# Antibody Fv substitutions against a bacterial AsnC/Lrp domain protein

The target is a bacterial transcription regulator AsnC/Lrp ligand binding domain-containing protein.

Target sequence (residues cited without a prefix): MKAYVLIHVRPGSVPEVVRNLRRVGGILEANMTFGPYDVVAVVETTDVNRLGPLVAGEIQPIPGVLDTLTCLVVDPI

Starting Fv (H: for heavy, L: for light, each chain numbered sequentially): VH: DVQLVESGGGLVQPGGSLRLSCTVSGISIKRLDITWVRQAPGKGLEYIGYILALGSTDYADSVKGRFTISKDTSKNTVYLQMNSLRAEDTAVYYCARYDIDTRGLDLWGQGTLVTVSS VL: DIQMTQSPSTLSASVGDRVTITCQSSQNIKGGYRLSWYQQKPGKAPKLLIYWAKLLQSGVPSRFSGSGSGTEFTLTISSLQPDDFATYYCAGGWSPPGSTFGQGTKLEIK

Computed backbone of the complex, before any changes:
């Protein structure tokens, strides 16, 4: 099951946050974005209950991360 | 099923070089984090280094500068290039999947033996 | 670097016994999220048993349990079975997938 983690980043910290995300195990994509969030990470999990600890334990502690919003990909059928 | 298979082990003289392969089936290595772990005969497990899905690498101090991890996505294979080999590098070498859900090594290959002996 | 110290190095026990193996880390492992336990039989690759210090990997019997926090962690087998005689390793890691293994505990039949 795939999720998009939308990340708000402290001004001036986006390159550092992207670099640090790319050193986190389990990250499939990590890109700077234009829009209401500054970085989007893509992760994949077999259990939705693992997403909270992944985000809180691996992403939120990265210096420069202000907050995150996690969007679960679901099958429309 | 996802499977990891190591190969390329053998006998090599001190100062020599050897390249190990970790061939993956059942999933693309673009989606995997792979860790190398070794075990000297009669000894415990020792972390060697890793390569992440996005390509970042890191190494244990004992092998840094001598070992290099790379991958070839077209062959779905991770490589461990070992240079300047020493007797203390004699071990069974495993590749293993790092799983972010468990934060552990949840899938291991069978291992390949490297013997460094004059 | 985190160092992991396991005790005892060897443990002799009988089928049906309750055994406990201890692992101590040189640094605080917050929440135990990066503390795992592995079982290895001779000639075989290690197998993940416990993750997040206390959660059982799929297919692991409920007689195995993990506990602990901070710097001290334990693996307990509540009633030994013949299949449980093996070597056990704890591992603590930093992000990403680097791990430091304990030196191992060999569990032998008495």
């Amino acid at each position: 099951m795939k999720a998009y983690v939308l990340i708000h980043v402290r001004p001036g910290s986006v390159p550092e946050v992207v670099r640090n995300l790319r050193r986190v195990g389990g990250i499939l994509e990590a890109n700077m974005t234009f829009g209401p969030y500054d970085v989007v990470a893509v992760v994949e999990t077999t259990d939705v209950n693992r997403l909270g600890p992944l985000v809180a334990g691996e992403i939120q502690p990265i210096p420069g991360v202000l907050d995150t919003l996690t969007c679960l990909v679901v099958d429309p059928i | 099923d996802v499977q990891l298979v190591e190969s390329g082990g053998g006998l090599v003289q001190p100062g020599g070089s050897l390249r190990l392969s970790c061939t993956v089936s059942g999933i693309s290595i673009k989606r995997l984090d792979i860790t190398w772990v070794r075990q000297a005969p009669g000894k415990g497990l020792e972390y060697i280094g890793y390569i992440l899905a996005l390509g970042s690498t890191d190494y244990a101090d004992s092998v840094k500068g001598r070992f290099t991890i790379s991958k070839d996505t077209s062959k779905n294979t991770v490589y461990l290039q070992m240079n300047s080999l020493r007797a203390e590098d004699t071990a069974v070498y495993y590749c293993a999947r790092y799983d972010i859900d468990t934060r552990g090594l949840d899938l291991w290959g069978q291992g390949t033996l490297v013997t460094v002996s004059s | 670097d985190i160092q992991m110290t396991q005790s005892p190095s060897t443990l002799s026990a009988s089928v049906g016994d309750r055994v406990t193996i201890t692992c101590q880390s040189s640094q605080n492992i917050k929440g135990g999220y990066r503390l795992s336990w592995y079982q290895q039989k001779p000639g075989k690759a290690p197998k993940l048993l416990i993750y997040w210090a206390k959660l059982l990997q799929s297919g692991v019997p409920s007689r195995f349990s993990g506990s602990g926090s901070g710097t001290e962690f334990t693996l307990t087998i509540s009633s030994l079975q013949p299949d449980d005689f093996a070597t056990y390793y704890c591992a603590g890691g930093w992000s990403p997938p680097g791990s430091t293994f304990g030196q191992g505990t060999k569990l032998e039949i008495k």

All structures and binding effects described here come from computation, not from experiment.

## 1. L:P96L

L:P96, in CDR-L3, only grazes target residues R23 and G25 and is replaced by leucine. Predicted affinity is essentially unchanged, so the starting design remains the baseline. The leucine makes no lasting contact with the target, which suggests that extra hydrophobic bulk has nothing to rest against here.

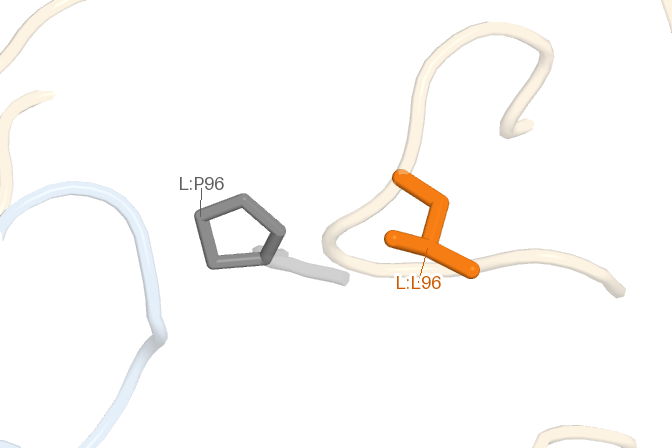
L:P96L, with the old side chain in gray and the new one in orange; target residues, blue in the close-ups, are too distant to be drawn here. Throughout, dashed lines are the polar contacts of just the one model drawn; the discussion ignores those that don't recur across predictions.

## 2. H:D33P

Proline replaces H:D33, a CDR-H1 residue that lies against G25 and hydrogen-bonds to the backbone of G26. The calculation strongly disfavors this variant. No reliable bound structure emerges, so its contacts are unknown. Proline has no polar side-chain group and restricts the backbone, and either property could spoil the fit to this glycine-containing target loop.

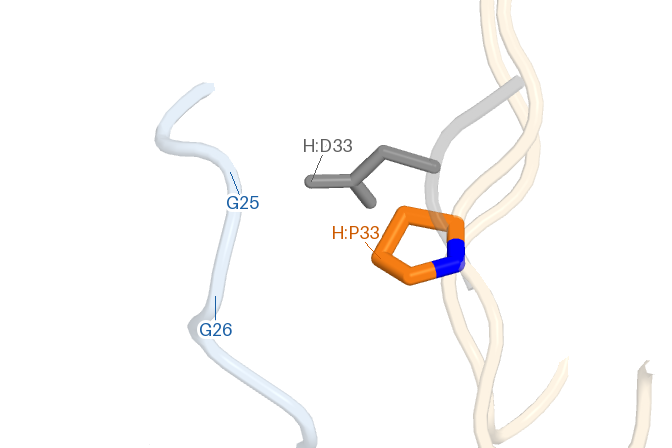
H:D33P beside target residues G25 and G26.

## 3. L:W52K

L:W52 in CDR-L2 rests against R50 and P53 on a target helix. With lysine in its place, the Fv is predicted to bind far worse, and the complex cannot be modelled with confidence. A broad aromatic ring suits the surfaces of arginine and proline, whereas lysine probably covers them poorly and brings a positive charge near R50.

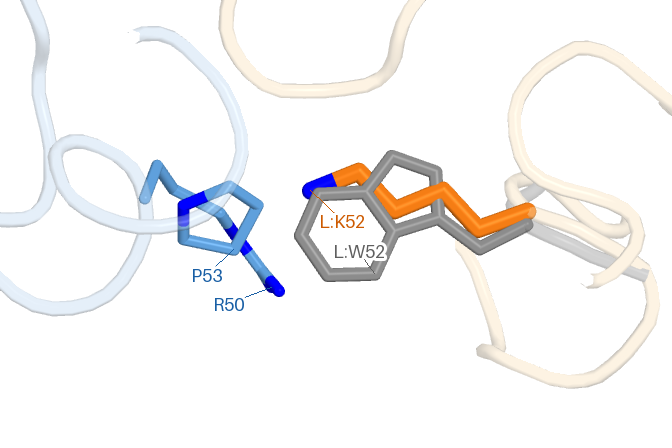
L:W52K with target residues R50 and P53.

## 4. H:D33N

H:D33, the partner of G25 and the G26 backbone, changes to asparagine, which is similar in size but neutral. Predicted affinity decreases sharply. There is no trustworthy binding geometry to inspect, but since shape is nearly preserved, the charge or hydrogen-bonding pattern of the carboxylate likely matters.

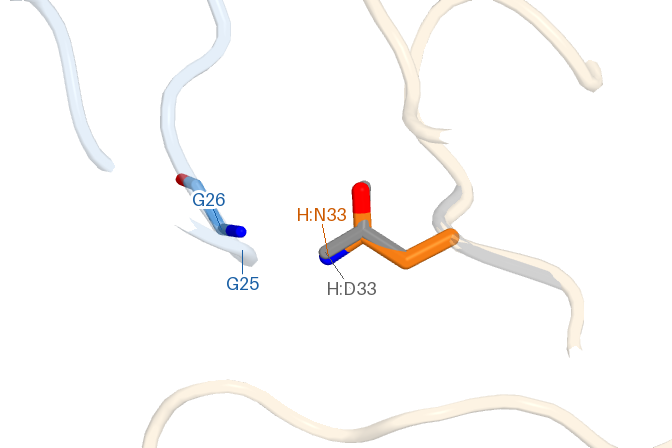
H:D33N with target residues G25 and G26.

## 5. L:P96S

Serine takes the place of L:P96, at the fringe of R23 and G25. The variant is predicted to bind better and becomes the baseline. L:S96 only brushes R23, G25 and E58, so direct contacts do not explain the gain. Because leucine made no difference, simply removing proline seems insufficient; a small polar residue may suit this loop better.

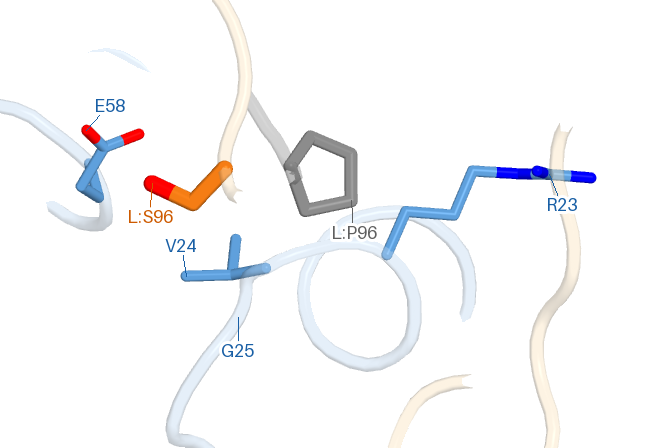
L:P96S near target residues R23, V24, G25 and E58.

## 6. H:L54V, H:R103N and L:R34H

Valine replaces H:L54 of CDR-H2, which lies across R22, I27, L28 and E29. Asparagine replaces H:R103 of CDR-H3 and histidine replaces L:R34 of CDR-L1. Both arginines form salt bridges with E58, and H:R103 also hydrogen-bonds to the P53 backbone. Together the substitutions are predicted to destabilize the complex, and none is kept.

H:V54 touches the same residues as the leucine, but H:N103 and L:H34 make no persistent target contact. H:A53 gains contact with L28, while H:S56 parts from R23, L:W52 parts from P53, and L:Y51 loses its hydrogen bond to R50. Lost charge pairing with E58 is a plausible cause, although the substitutions are not tested separately.

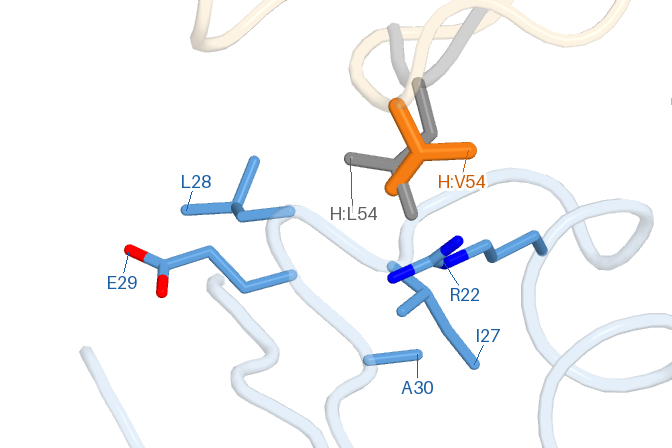
H:L54V with target residues R22, I27, L28, E29 and A30.

## 7. H:D101I

H:D101 in CDR-H3 hydrogen-bonds to T45, T46 and the T46 backbone, sits against T45 and R50, and bonds to R50 through its own backbone. Changing it to isoleucine is strongly disfavored by the calculation. The variant has no dependable modelled pose. A hydrocarbon side chain cannot accept hydrogen bonds, so it probably leaves this polar patch without a partner.

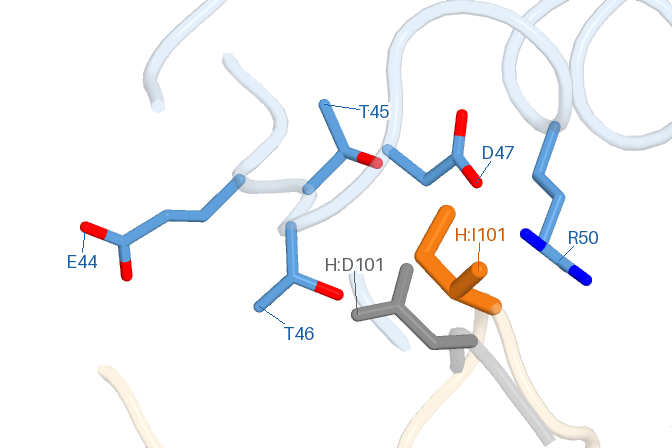
H:D101I among target residues E44, T45, T46, D47 and R50.

## 8. H:A53I, H:S56D and H:Y98F

In CDR-H2, isoleucine replaces H:A53, which scarcely reaches I27 and L28, and aspartate replaces H:S56, which touches R23 and hydrogen-bonds to the R22 backbone. In CDR-H3, H:Y98 rests on G25 and becomes phenylalanine. Predicted affinity increases, and all three substitutions enter the baseline.

H:I53 now fits against G26 and L28. H:D56 stays against R23 without the bond to R22, and H:F98 still covers G25. Fuller hydrophobic contact at L28 and a negative charge near the target's arginines could both help, but their shares cannot be separated.

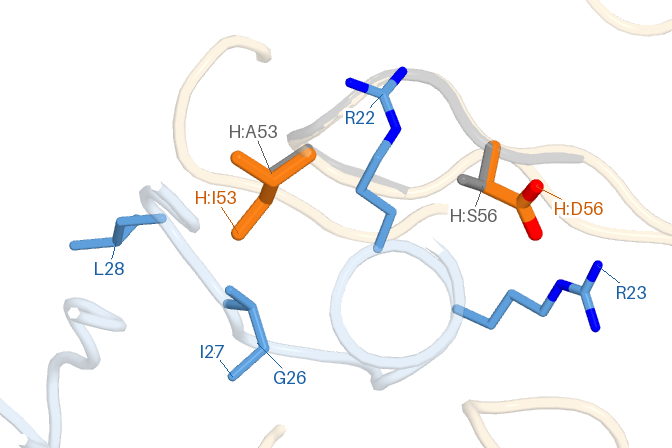
H:A53I and H:S56D with target residues R22, R23, G26, I27 and L28.

## 9. H:I53L

H:I53, in contact with G26 and L28, is exchanged for its isomer leucine. This variant is predicted to bind much worse, so isoleucine stays. Leucine reaches G26, L28 and also I27, so the contacts alone do not account for the drop. The position may prefer branching close to the backbone, with leucine's more distant fork fitting only under strain.

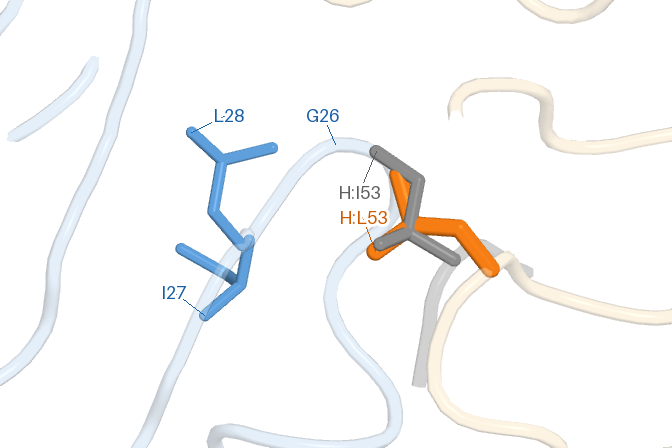
H:I53L beside target residues G26, I27 and L28.

## 10. H:D33Q and H:Y50D

Glutamine replaces H:D33 at G25 and the G26 backbone, while aspartate replaces H:Y50, a CDR-H2 residue in marginal contact with R23. The pair is predicted to destabilize the complex greatly and is dropped.

H:Q33 keeps the hydrogen bond to G26 but leaves G25, and H:D50 does not engage the target. H:L52 also loses G25, and H:L54 loses I27. New salt bridges, from H:D56 to R22 and from H:D58 to R23, do not compensate. A looser fit around G25 would agree with the other results at H:D33, though removal of the tyrosine may contribute.

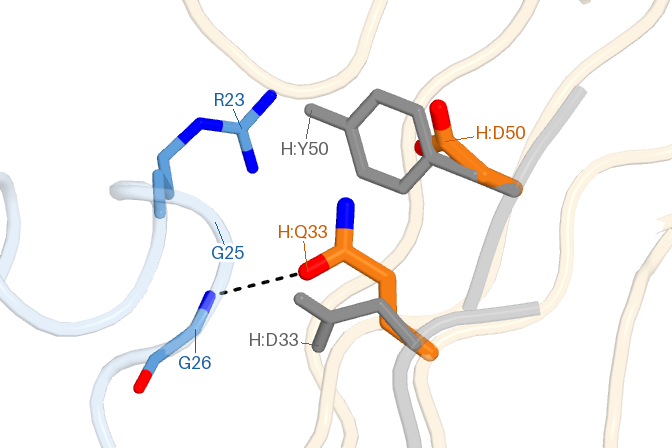
H:D33Q and H:Y50D with target residues R23, G25 and G26.

## 11. H:I100D

H:I100 in CDR-H3 nestles against G26 and L54. When it becomes aspartate, predicted affinity decreases steeply. H:D100 retains G26 but not L54. Elsewhere, H:R103 gains a hydrogen bond to the G25 backbone and L:Y33 meets P53 and E58. The likely cost is a negative charge in a partly hydrophobic site, with the acidic E44 nearby.

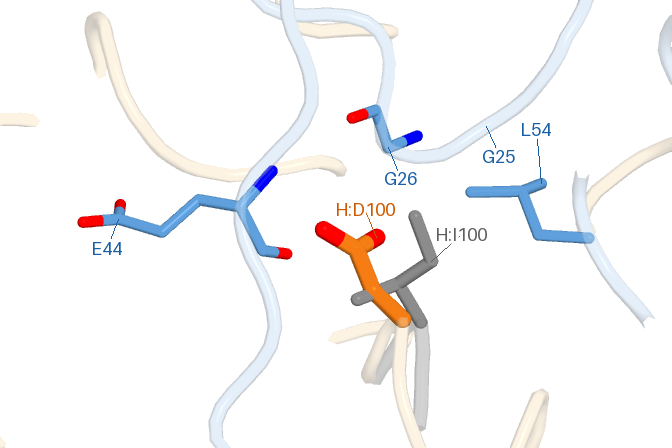
H:I100D with target residues G25, G26, E44 and L54.

## 12. H:D101S

Serine replaces H:D101, which hydrogen-bonds to T45 and T46 and lies against T45 and R50. The calculation disfavors the change, and aspartate is retained. H:S101 preserves the hydrogen bonds and the R50 contact but fits less closely against T45, while H:L52 picks up V24 and H:I100 picks up G25. Hydrogen bonding thus seems to be only part of the aspartate's role; its charge near R50 probably counts too.

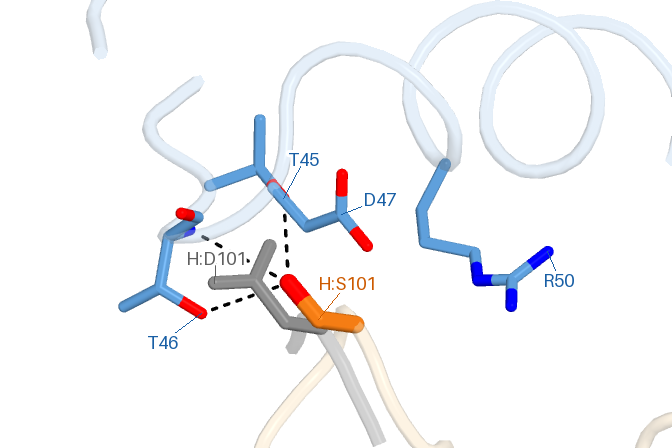
H:D101S with target residues T45, T46, D47 and R50.

## 13. H:I53V

H:I53, against G26 and L28, is shortened to valine. The variant is predicted to bind about equally well, and the baseline keeps isoleucine. Valine holds L28 and gives up G26. Set beside the leucine result, this suggests that a beta-branched shape next to L28 matters more than side-chain size.

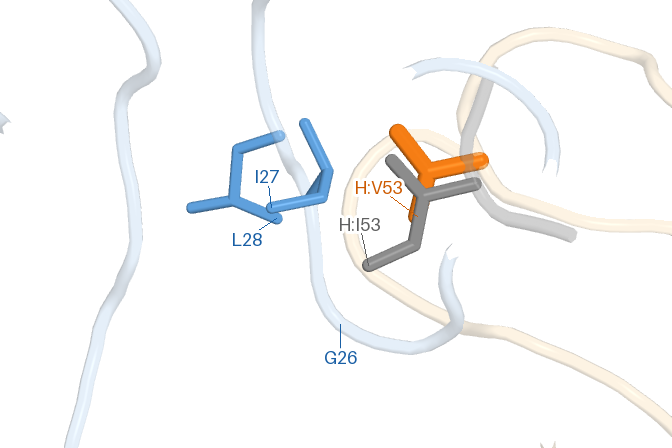
H:I53V beside target residues G26, I27 and L28.

## 14. H:I100T and L:G98I

Threonine replaces H:I100 at G26 and L54, and isoleucine replaces L:G98, a CDR-L3 residue with no sustained target contact. The calculation strongly favors the pair, which becomes the baseline.

H:T100 touches G26 but not L54, and L:I98 remains off the target. H:D101 gains a hydrogen bond to the D47 backbone, and H:R103 gains one to the G25 backbone while lying less closely against E58. Threonine keeps beta branching without aspartate's charge and may let CDR-H3 settle differently, while L:I98 could act indirectly through loop shape. Neither substitution can be credited alone.

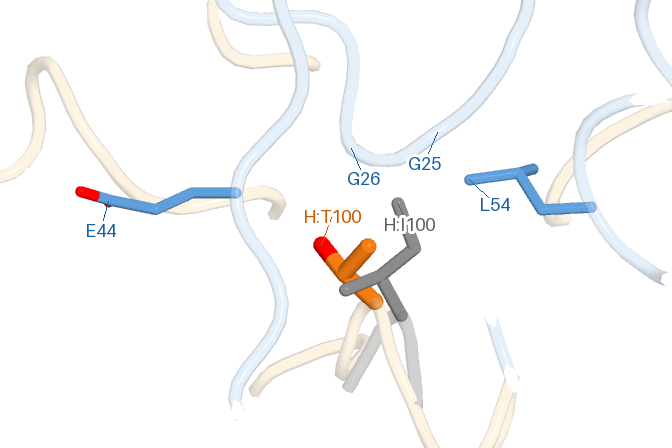
H:I100T with target residues G25, G26, E44 and L54.

## 15. H:K30S, H:T100I and L:G93R

H:T100, against G26, returns to isoleucine. At the same time, H:K30 in CDR-H1 becomes serine and L:G93 in CDR-L3 becomes arginine; neither old residue has a stable target contact. Predicted affinity decreases, leaving the baseline as it is.

H:I100 contacts G26, V43 and L54, L:R93 forms a salt bridge with E58, and H:S30 stays unengaged. H:R103 gains contact with E58 and a bond to the V24 backbone, and L:Y33 reaches G57. However, H:D56 no longer rests on R23, and H:D101 loses its bond to D47. That bond appears with H:T100 and disappears here, hinting that polar geometry outweighs the added contacts, but the accompanying substitutions leave the cause open.

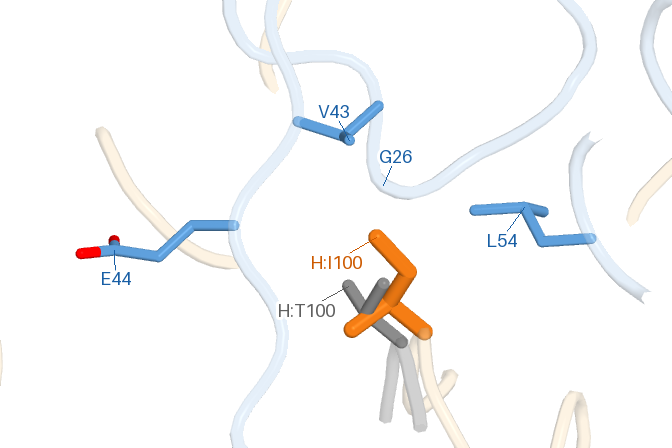
H:T100I with target residues G26, V43, E44 and L54.

## 16. H:D56K

In the baseline, H:D56 lies against R23 and forms a salt bridge with it. Lysine at this position is predicted to destabilize the complex severely and is not kept. H:K56 still touches R23, now placing like charges together, and H:D101 loses its bond to D47. H:I53 gains I27 and L:Y33 gains P53 and G57, but the switch from attraction to repulsion probably dominates.

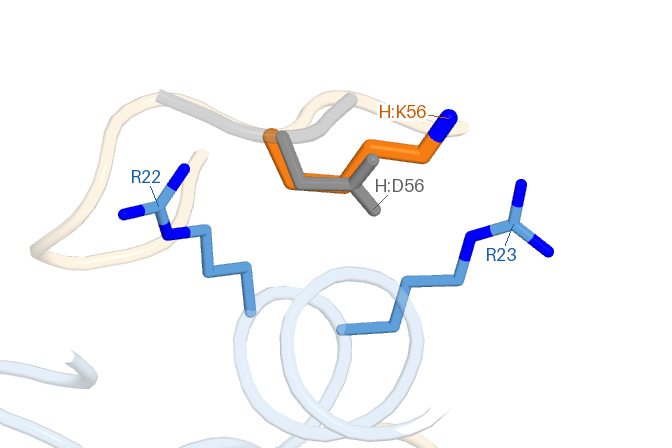
H:D56K beside target residues R22 and R23.

## Final design

The best design overall is variant 14, which is predicted to bind far better than the starting Fv and has a confidently modelled interface. It carries H:A53I, H:S56D, H:Y98F, H:I100T, L:P96S and L:G98I.

Final sequence: VH: DVQLVESGGGLVQPGGSLRLSCTVSGISIKRLDITWVRQAPGKGLEYIGYILILGDTDYADSVKGRFTISKDTSKNTVYLQMNSLRAEDTAVYYCARFDTDTRGLDLWGQGTLVTVSS VL: DIQMTQSPSTLSASVGDRVTITCQSSQNIKGGYRLSWYQQKPGKAPKLLIYWAKLLQSGVPSRFSGSGSGTEFTLTISSLQPDDFATYYCAGGWSSPISTFGQGTKLEIK

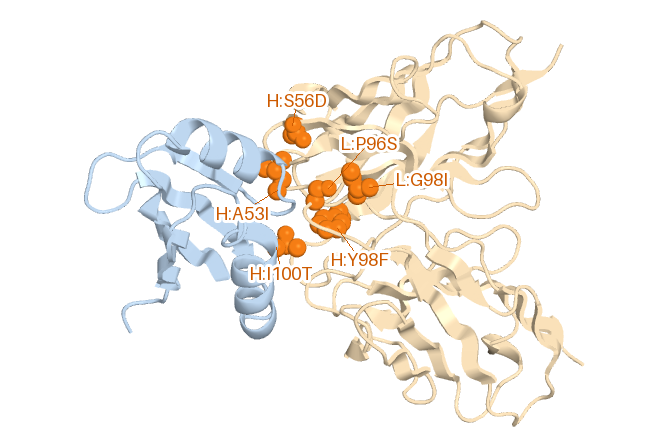
The final complex, with the target in pale blue, the Fv in pale orange and the side chains that differ from the start as orange spheres.

## What this target wants from a binder

The predictions favor a close fit around the target's G25–G26 loop, supplied by aspartate at H:33, leucine at H:52, an aromatic ring at H:98 and an uncharged, beta-branched residue at H:100, threonine in the best design. Next to L28, they favor isoleucine or valine at H:53.

Around this center, the favored designs match the target's charges. H:D56 and H:D58 face R23, while H:D101 hydrogen-bonds along T45 to D47 beside R50. H:R103 and L:R34 pair with E58, and H:R31, which is never varied, pairs with E44. Tryptophan at L:52 covers R50 and P53. Positions with little direct contact also deserve attention, since serine is favored at L:96.

The calculations argue against replacing H:D33 or H:D101, even with similar polar residues, and against lysine at H:56 or L:52, aspartate at H:100 and leucine at H:53. Removing both arginines that face E58 also looks costly, though that change is not isolated. Added contacts alone are a poor guide, as several variants gain them and are still predicted to bind worse.